# A minibinder for a transposase DDE domain-containing protein

Our target is a transposase DDE domain-containing protein from Alphaproteobacteria.

Target sequence: MKLDLPVPDFSSLSRRAGNLQLSNIKSKIGKEPVHLVVDSTGLKIFGAGEWQETKHGTRIKRRSWRKFHLGLDLNTGEILCSGLTEESVGDPTTLPELLGQVEGPGARFFGDGAYDGEQNRKELANRFEGVEVIIPPPKTAVPSPQAETASTARDKDILAIQTNGKMAWQKQTGYGQRARGETLMGRYKQVIGARLKSREFENQKTEAKVSVAVLNTMTALGRPAFERVS

Starting binder: MKKAEKRLVEILAKEGEKYPGVKELSLFIINDAKNAKSLKEAKEVKDFFLFVISVFENMAKNGMRSAVFVGKLGKKGKKAFDEYVKEFQ

A model of the two together, with the target as the first chain:
């Protein structure tokens, strides 16, 4: 069946999306711990006089875009959390909201250097007991004043990078698995699209959340078995 | 009103049972349909379902071959939603 892509009444669409659960976290006790990759990408906004922004553009061509944040579970390939923010919102500030959507235990967290910082590491540790945080410290990072007597996990990362180099640290921690977040974002843009069709921000949030839920549905179904429906 | 709603629920639940990921979306839409109290709300639930279907169709158009199952769900669901909305008129 071919369907038009209309945008329903804004208030109704926003209300309905507020109740939509992205994760299948209604999963049972005993579920494997989450290995979470969090990253963000830009989605273009449509409207009269709308302009396009390049993926890695250092310059805006008079177009607004939204920052779209996703959290991927490496074990299941499922998107467990998502958020849509204005372009000016920093990646680290969205982390508490994203983690609030993830239930169950977490074993590892992967983020690029934008997520580095004591506040985010505290949020992760509070949310996931015993979590291994795999975030590269900035090149200029120095160990905390107490590193020799009360070394933190971040201090150990800094020293490991200083001693063995960043590539060795990445191999040891498995940081390369963060690339699956980039693959996910490419998949989203390939199969959903790189543009938001709604004009209002709250409806844009709804549109993105529905798209994530649909993408998770497709991931859960696998691929060739779906062709038997007809 | 109860007959068309019951039929709609049966269709969405049956199709959702076939496809585990679809089950969660189907249950969400089912609950939404059960809570509608007016013609306006019933139309809103139908529009939401059609929007969800349109996202699936767009994914298929962009290279995901699972559109075949979505076509069937969309066709059956639209028909059931038409009857469901009629019960509010």
């Amino acid at each position: 069946m071919k369907l038009d892509l209309p945008v329903p009444d804004f208030s109704s669409l926003s209300r309905r999306a507020g109740n939509l659960q992205l994760s299948n976290i209604k999963s049972k006790i005993g579920k494997e711990p989450v290995h979470l990759v969090v990253d963000s990408t830009g989605l273009k906004i449509f409207g009269a006089g709308e302009w396009q922004e390049t993926k890695h553009g250092t310059r805006i061509k008079r177009r607004s875009w939204r920052k779209f944040h996703l959290g991927l579970d490496l074990n299941t390939g499922e998107i467990l959390c998502s958020g849509l923010t204005e372009e000016s919102v920093g990646d680290p500030t969205t982390l508490p909201e994203l983690l609030g959507q993830v239930e169950g235990p977490g074993a590892r967290f992967f983020g690029d250097g934008a997520y580095d910082g004591e506040q985010n590491r505290k949020e992760l540790a509070n949310r996931f007991e015993g979590v291994e945080v795999i975030i590269p410290p900035p090149k200029t990072a120095v160990p905390s004043p107490q590193a020799e007597t009360a070394s933190t996990a971040r201090d150990k990362d800094i020293l490991a990078i200083q001693t063995n180099g960043k590539m060795a640290w990445q191999k040891q921690t498995g940081y390369g698995q963060r690339a699956r977040g980039e693959t996910l974002m490419g998949r989203y843009k390939q199969v959903i699209g790189a543009r938001l069709k709604s004009r209002e921000f709250e409806n844009q949030k709804t549109e993105a959340k529905v798209s994530v839920a649909v993408l998770n549905t497709m991931t859960a179904l696998g691929r060739p078995a779906f062709e038997r429906v007809s | 009103m109860k007959k068309a709603e019951k039929r709609l629920v049966e269709i969405l639940a049956k199709e959702g049972e076939k496809y585990p990921g679809v089950k969660e979306l189907s249950l969400f839409i089912i609950n939404d349909a059960k809570n509608a109290k007016s013609l306006k709300e019933a139309k809103e639930v139908k529009d939401f379902f059609l929007f969800v279907i349109s996202v699936f169709e767009n994914m298929a158009k962009n290279g995901m071959r699972s559109a075949v199952f979505v076509g069937k769900l969309g066709k059956k669901g639209k028909k059931a939603f038409d009857e469901y909305v009629k019960e509010f008129q």

Every structure and effect we discuss comes from computer prediction, not measurement.

## Around the target's Pro8 to Leu20

We begin with Phe48→Val, in the binder's third helix. The starting design has no reliable placement on the target, so we cannot say what Phe48 touches. The substitution is predicted to be strongly beneficial, and this design becomes the incumbent. Val48 nestles against the target's Leu13, Ser14 and Ala17, where a compact side chain probably fits better than a ring.

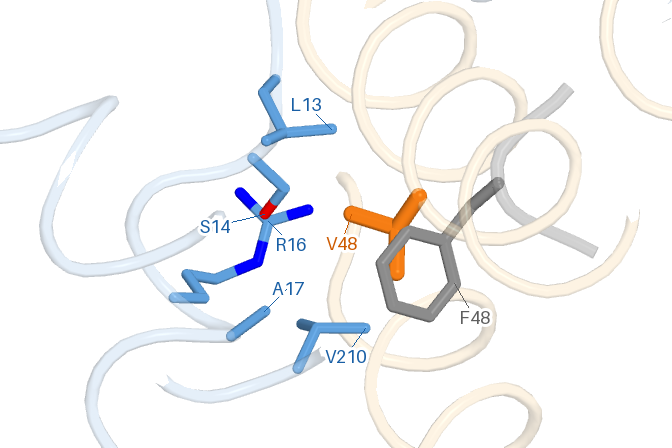
Phe48→Val near Leu13, Ser14 and Ala17, with the old side chain gray, the new one orange and target residues blue. These views use one predicted model apiece and draw its polar contacts as dashes; the text counts only contacts that most of the models share.

Next we pair Phe28→Lys with Leu50→Tyr. Phe28, in the second helix, lies on the target's Ala17 and Leu20, while Leu50, in the third, meets its Pro8. The predicted effect is severely deleterious. The binder no longer docks convincingly, and either altered hydrophobic contact could be responsible.

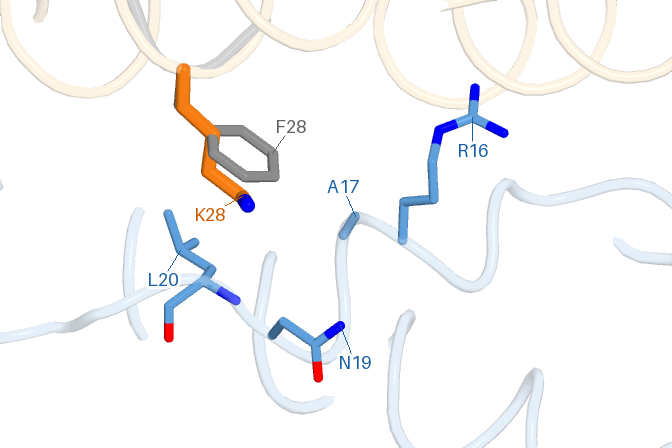
Phe28→Lys, overlaid on the earlier pose, near the target's Ala17 and Leu20.

Now consider Asp47→Asn. This third-helix aspartate hydrogen-bonds to the target's Ser12 and to the backbone of its Asp9, close to Asp9's own negative charge. The step is predicted to be beneficial, so we carry it forward. Asn47 stays against Asp9 and bonds to the Ser12 backbone, and the binder's Glu44 gains contact with the target's Leu13. The amide likely preserves hydrogen bonding while removing repulsion.

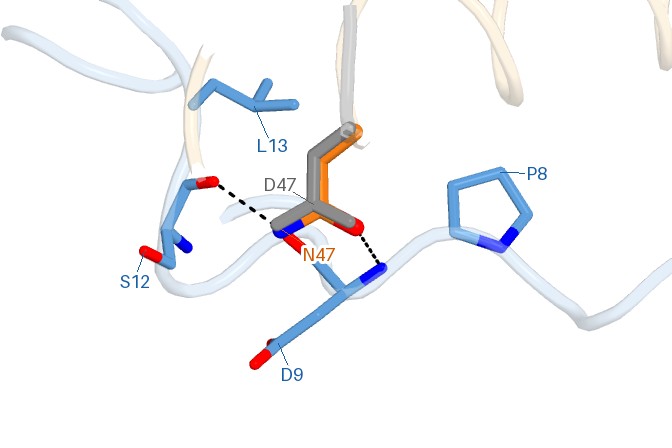
Asp47→Asn beside the target's Asp9 and Ser12.

What about Phe28→Leu, replacing the ring over the target's Ala17 and Leu20? This is predicted to be neutral, and the incumbent stays. Leucine keeps only Leu20, while the binder's Val70 picks up the target's Met1. An aromatic ring seems dispensable here.

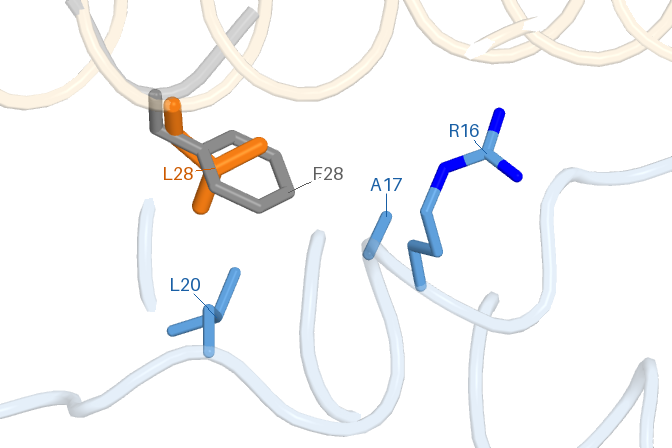
Phe28→Leu with the target's Arg16, Ala17 and Leu20.

Glu44→Trp changes a third-helix residue that runs along the target's Ser12, Leu13 and Ser14. It is predicted to be highly deleterious. Tryptophan touches the target's Leu13 and Thr206, but the binder's Asp32 loses its hydrogen bonds to Ser14 and Arg16, and Asn47 leaves Asp9. The bulky ring probably disturbs this polar network.

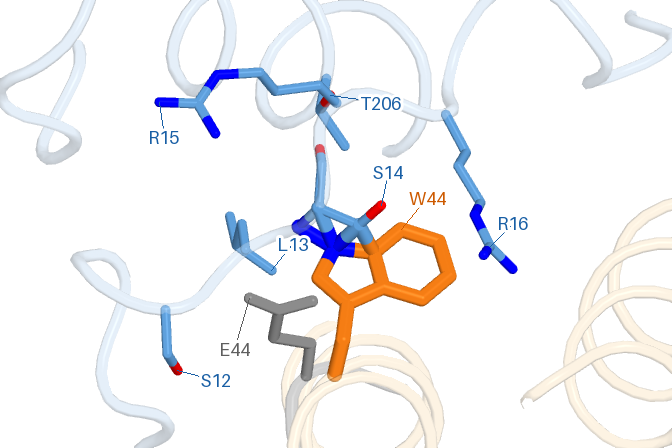
Glu44→Trp near the target's Ser12, Leu13, Ser14 and Thr206.

We then combine Asn47→Asp with Gly71→Lys. Asn47 sits by the target's Asp9 and Ser12, and Gly71, in the fourth helix, only grazes its Leu3. The prediction is strongly deleterious. The binder shifts, leaving Asp47 on the target's Pro8 and Lys71 without a lasting partner. Binder residues Leu50 and Phe51 lose contacts along the target's Pro6–Phe10 loop. Restored repulsion or new bulk could explain it.

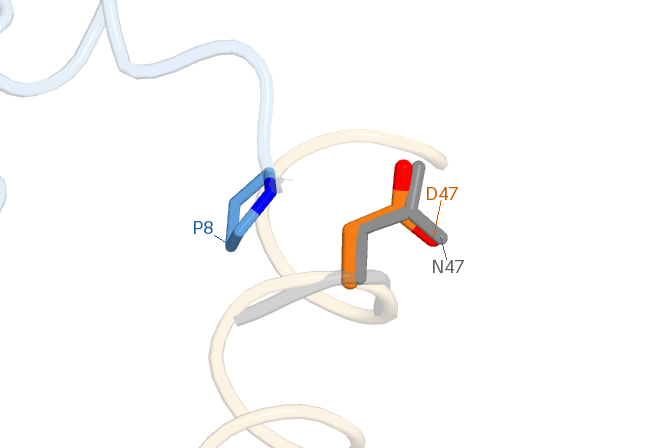
Asn47→Asp near the target's Pro8, with the old binder overlaid on the new pose.

## The binder's third helix and the end of its second

Phe56→Leu alters a third-helix ring resting on the target's Val214, Thr217 and Met218. This step is predicted to be deleterious. Leucine retains Val214 and Thr217, but neither it nor the binder's Met64 reaches Met218. The smaller side chain probably gives up surface with nothing in return.

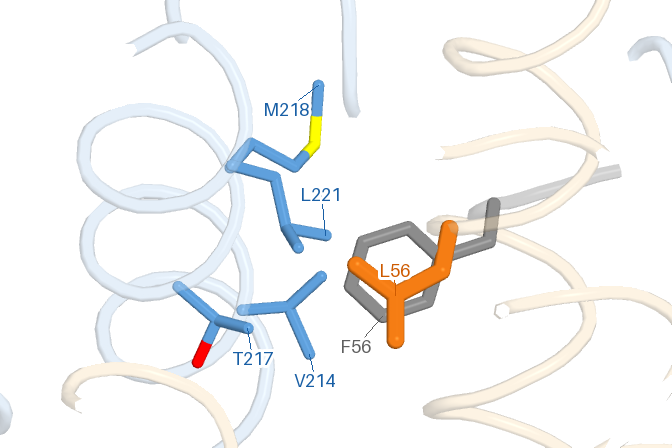
Phe56→Leu facing the target's Val214, Thr217 and Met218.

At the end of the second helix we try Asn35→Pro, where asparagine only brushes the target's Arg16. A large deleterious effect is predicted. Proline brushes Arg16 too, but the binder moves, and its Asp32 loses the salt bridge to Arg16 and the hydrogen bonds to Arg16 and Ser14. Lacking a backbone NH, proline may distort the helix that positions Asp32.

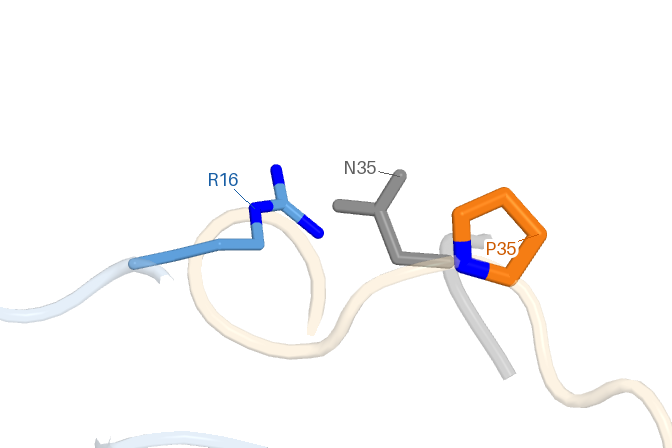
Asn35→Pro near the target's Arg16, with the old binder overlaid on the new pose.

Our next step joins Phe56→Trp and Glu57→Leu. Phe56 covers the target's Val214, Thr217 and Met218, while Glu57 lies against its Leu3 and hydrogen-bonds to that residue's backbone. Together they are predicted to be beneficial, and both enter the incumbent. Trp56 trades Met218 for Leu221 and hydrogen-bonds to Thr217, and Leu57 keeps the nonpolar contact with Leu3. The binder's Ser66 and Glu44 gain hydrogen bonds to the target backbone at Leu221 and Ser14, respectively. Indole's reach and NH group may help, as may pairing leucine with leucine, but we cannot divide the credit.

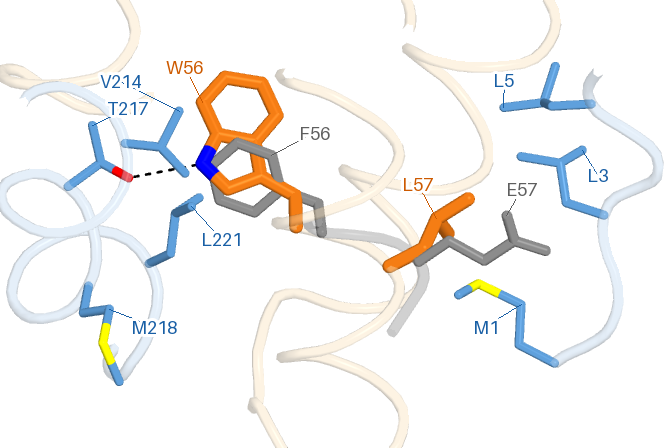
Phe56→Trp and Glu57→Leu with the target's Leu3, Val214, Thr217 and Leu221.

One helical turn back, Ile53→Arg replaces a side chain that leans on the target's Leu5. It comes out as deleterious in the prediction. Arginine merely skims the target's Pro6, while the binder's Asn47 loses Asp9 and Trp56 loses Val214. A long, charged chain is presumably a poor partner for Leu5.

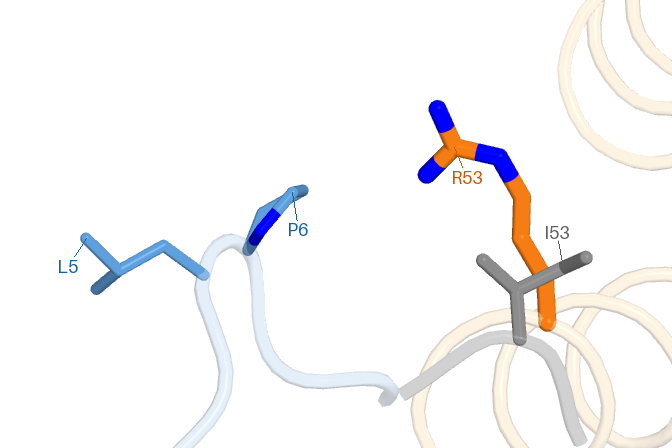
Ile53→Arg near the target's Leu5 and Pro6.

## The binder's second and fourth helices

Take Glu24→Lys with Phe28→Lys. Glu24 has only a glancing contact with the target's Lys26, whereas Phe28 now lies across its Arg16, Ala17 and Leu20. The pair is predicted to be severely deleterious, and no dependable complex emerges. Each lysine would bring positive charge near a basic target residue, but this step cannot separate their effects.

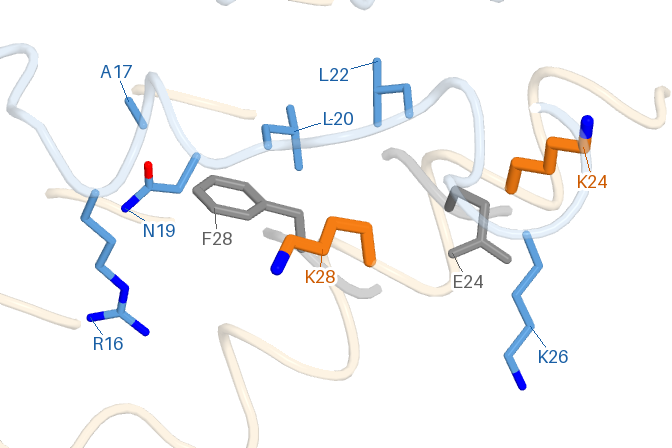
Phe28→Lys and Glu24→Lys with the target's Arg16, Leu20 and Lys26.

Leu25→Met changes a second-helix residue that bridges the target's Leu20 and Val214. Its predicted effect is strongly deleterious. Methionine keeps Val214 but swaps Leu20 for Ala213, and the binder's Lys75 loses the target's Leu3. Leucine's branched shape may span the site better, though these contacts hardly explain so large a drop.

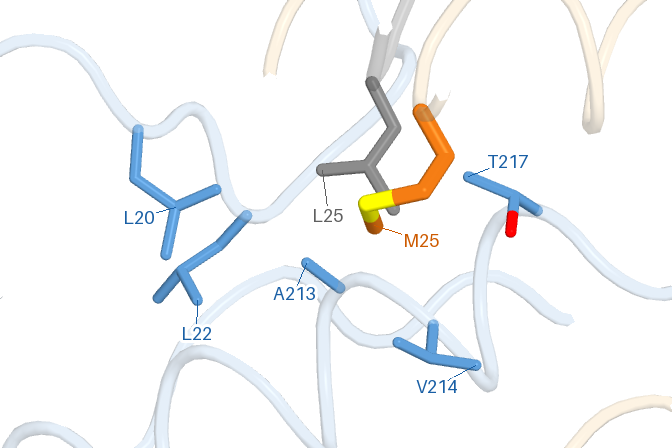
Leu25→Met among the target's Leu20, Ala213 and Val214.

Now we couple Glu24→Lys with Ala67→Glu. Glu24 is at the fringe of the target's Lys26, and Ala67, in the fourth helix, scarcely meets its Met1. This is predicted to be highly deleterious, leaving the binder's position uncertain. Such faint original contacts do not tell us why.

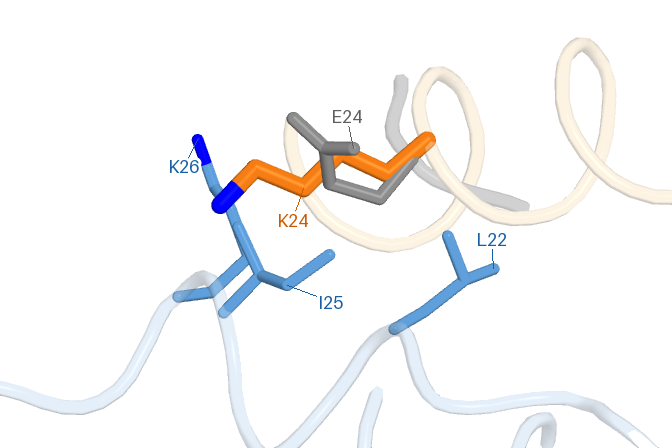
Glu24→Lys, overlaid on the earlier pose, near the target's Lys26.

Then comes Ala67→Glu alone, at that light contact with the target's Met1. Here too the predicted effect is large and deleterious. Glutamate finds no stable partner, the binder shifts, and its Trp56, Met64 and Ser66 lose contacts with the target's Leu221. A larger, charged residue may unsettle this part of the binder. It could also account for the preceding result, so the effect of Glu24→Lys remains unknown.

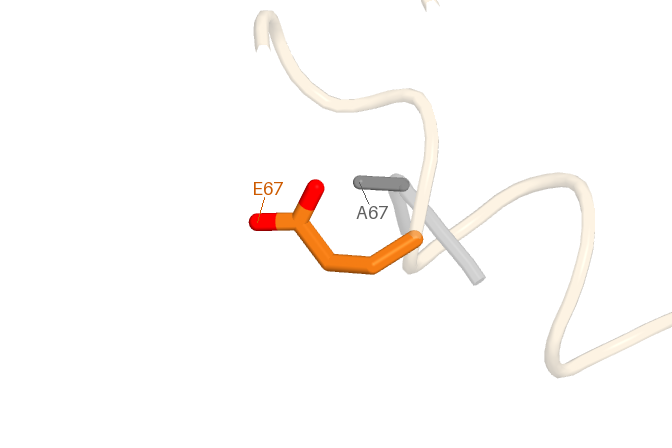
Ala67→Glu, with the old binder overlaid on the new pose and no target residue near enough to draw.

## The target's N-terminal region

We try Asn47→Asp by itself. The asparagine now hydrogen-bonds to the target backbone at both Asp9 and Ser12. The reversal is predicted to be strongly deleterious. Aspartate keeps only a bond to Ser12, while the binder's Glu44 loses its backbone bond to Ser14 and Lys75 loses Leu3. Repulsion from the target's Asp9 is again a likely cause, and aspartate also lacks the amide's hydrogen-bond donor.

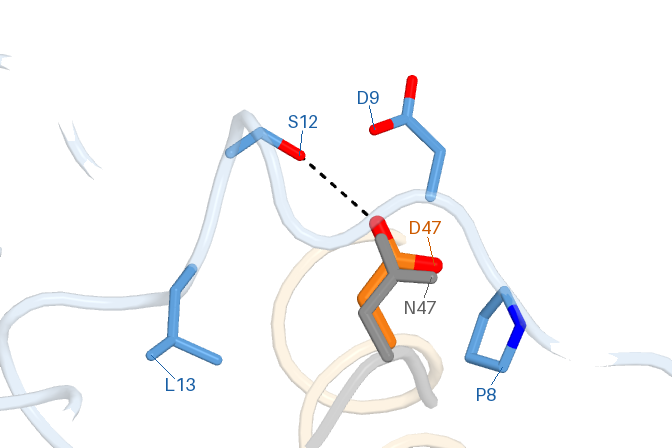
Asn47→Asp beside the target's Asp9 and Ser12.

Leu57→Arg replaces a side chain seated against the target's Leu3. Prediction marks it as sharply deleterious. Arginine makes no persistent contact, the binder slides, and its Glu44 and Val48 come away from the target's Ser14. Glutamate held Leu3 earlier, so the trouble is probably arginine's length or positive sign, and not charge as such.

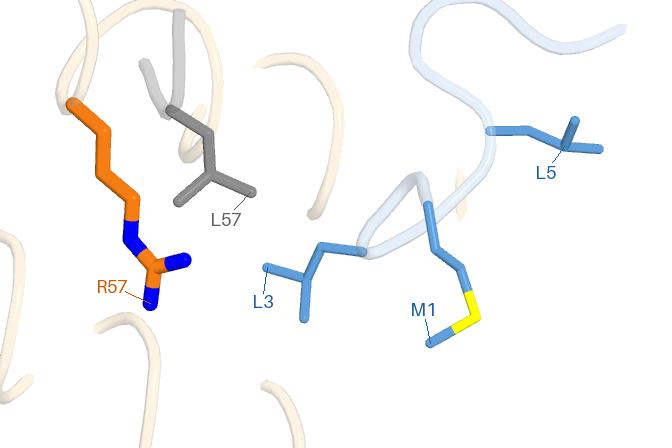
Leu57→Arg near the target's Met1, Leu3 and Leu5.

Here is Phe28→Lys on its own, replacing the ring across the target's Arg16, Ala17 and Leu20. It is predicted to be severely deleterious, with no trustworthy docking. Since leucine was tolerated, the likely problem is placing a positive charge on a hydrophobic patch beside Arg16. This substitution could suffice to explain the earlier pairs containing it.

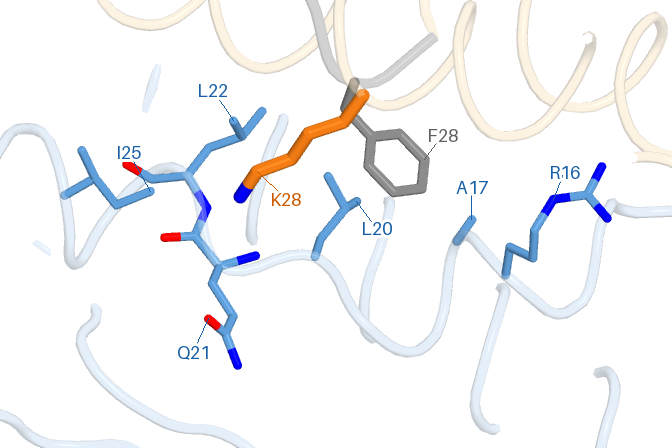
Phe28→Lys, overlaid on the earlier pose, with the target's Arg16, Ala17 and Leu20.

We also combine Phe28→Lys with Asn47→Asp, changing both the ring over the target's Arg16, Ala17 and Leu20 and the amide bonded to its Asp9 and Ser12. The combination is predicted to be strongly deleterious. The binder again has no settled placement, consistent with each substitution's effect alone.

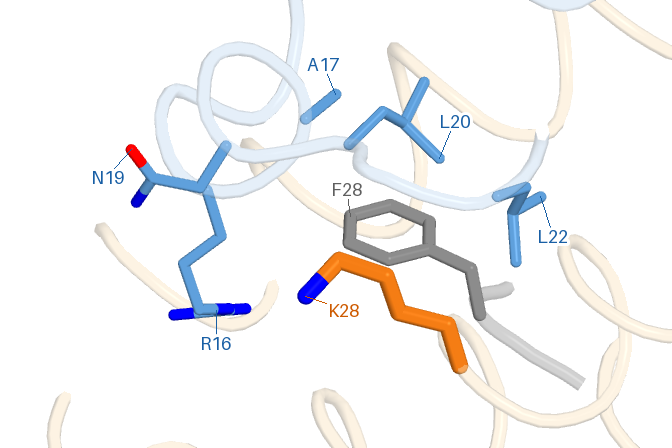
Phe28→Lys, overlaid on the earlier pose, near the target's Arg16, Asn19 and Leu20.

## The whole interface

The best design carries Asp47→Asn, Phe48→Val, Phe56→Trp and Glu57→Leu. It is predicted to be a large improvement on the start, with a confidently modelled interface.

Final binder: MKKAEKRLVEILAKEGEKYPGVKELSLFIINDAKNAKSLKEAKEVKNVFLFVISVWLNMAKNGMRSAVFVGKLGKKGKKAFDEYVKEFQ

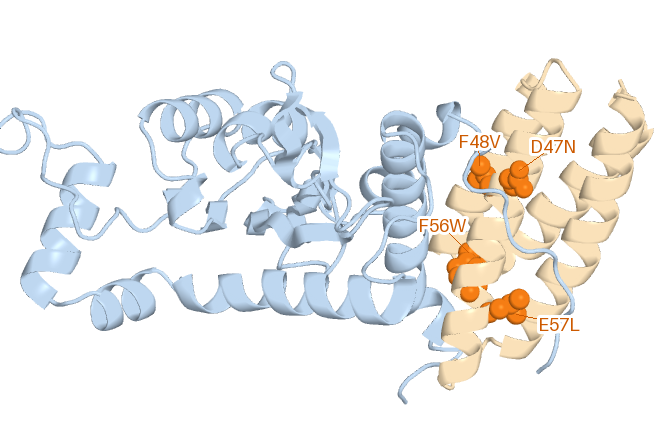
The final complex, with the target pale blue, the binder pale orange and side chains that differ from the start as orange spheres.

So what does this target want? The predictions favor a largely hydrophobic face, centered on the binder's third helix. They favor compact valine at binder position 48 against the target's Leu13, Ser14 and Ala17, and isoleucine at 53 against its Leu5. At 56 they favor a large aromatic over the target's Val214 and Thr217, with the best result from Trp56 alongside Leu57, which meets the target's Leu3. On the second helix, they favor leucine at 25 and either phenylalanine or leucine at 28, covering the target's Leu20.

At the polar edge, the predictions favor neutral asparagine at 47 beside the target's Asp9, with the binder's Glu44 along Ser12 to Ser14. Its Asp32, never itself substituted, pairs with the target's Arg16.

They disfavor positive charge at binder positions 28, 53 and 57, negative charge at 47 and 67, bulky rings at 44 and 48, methionine at 25, leucine at 56 and proline at 35. Even positions that hardly meet the target deserve care, because changing them can move the whole modelled binder.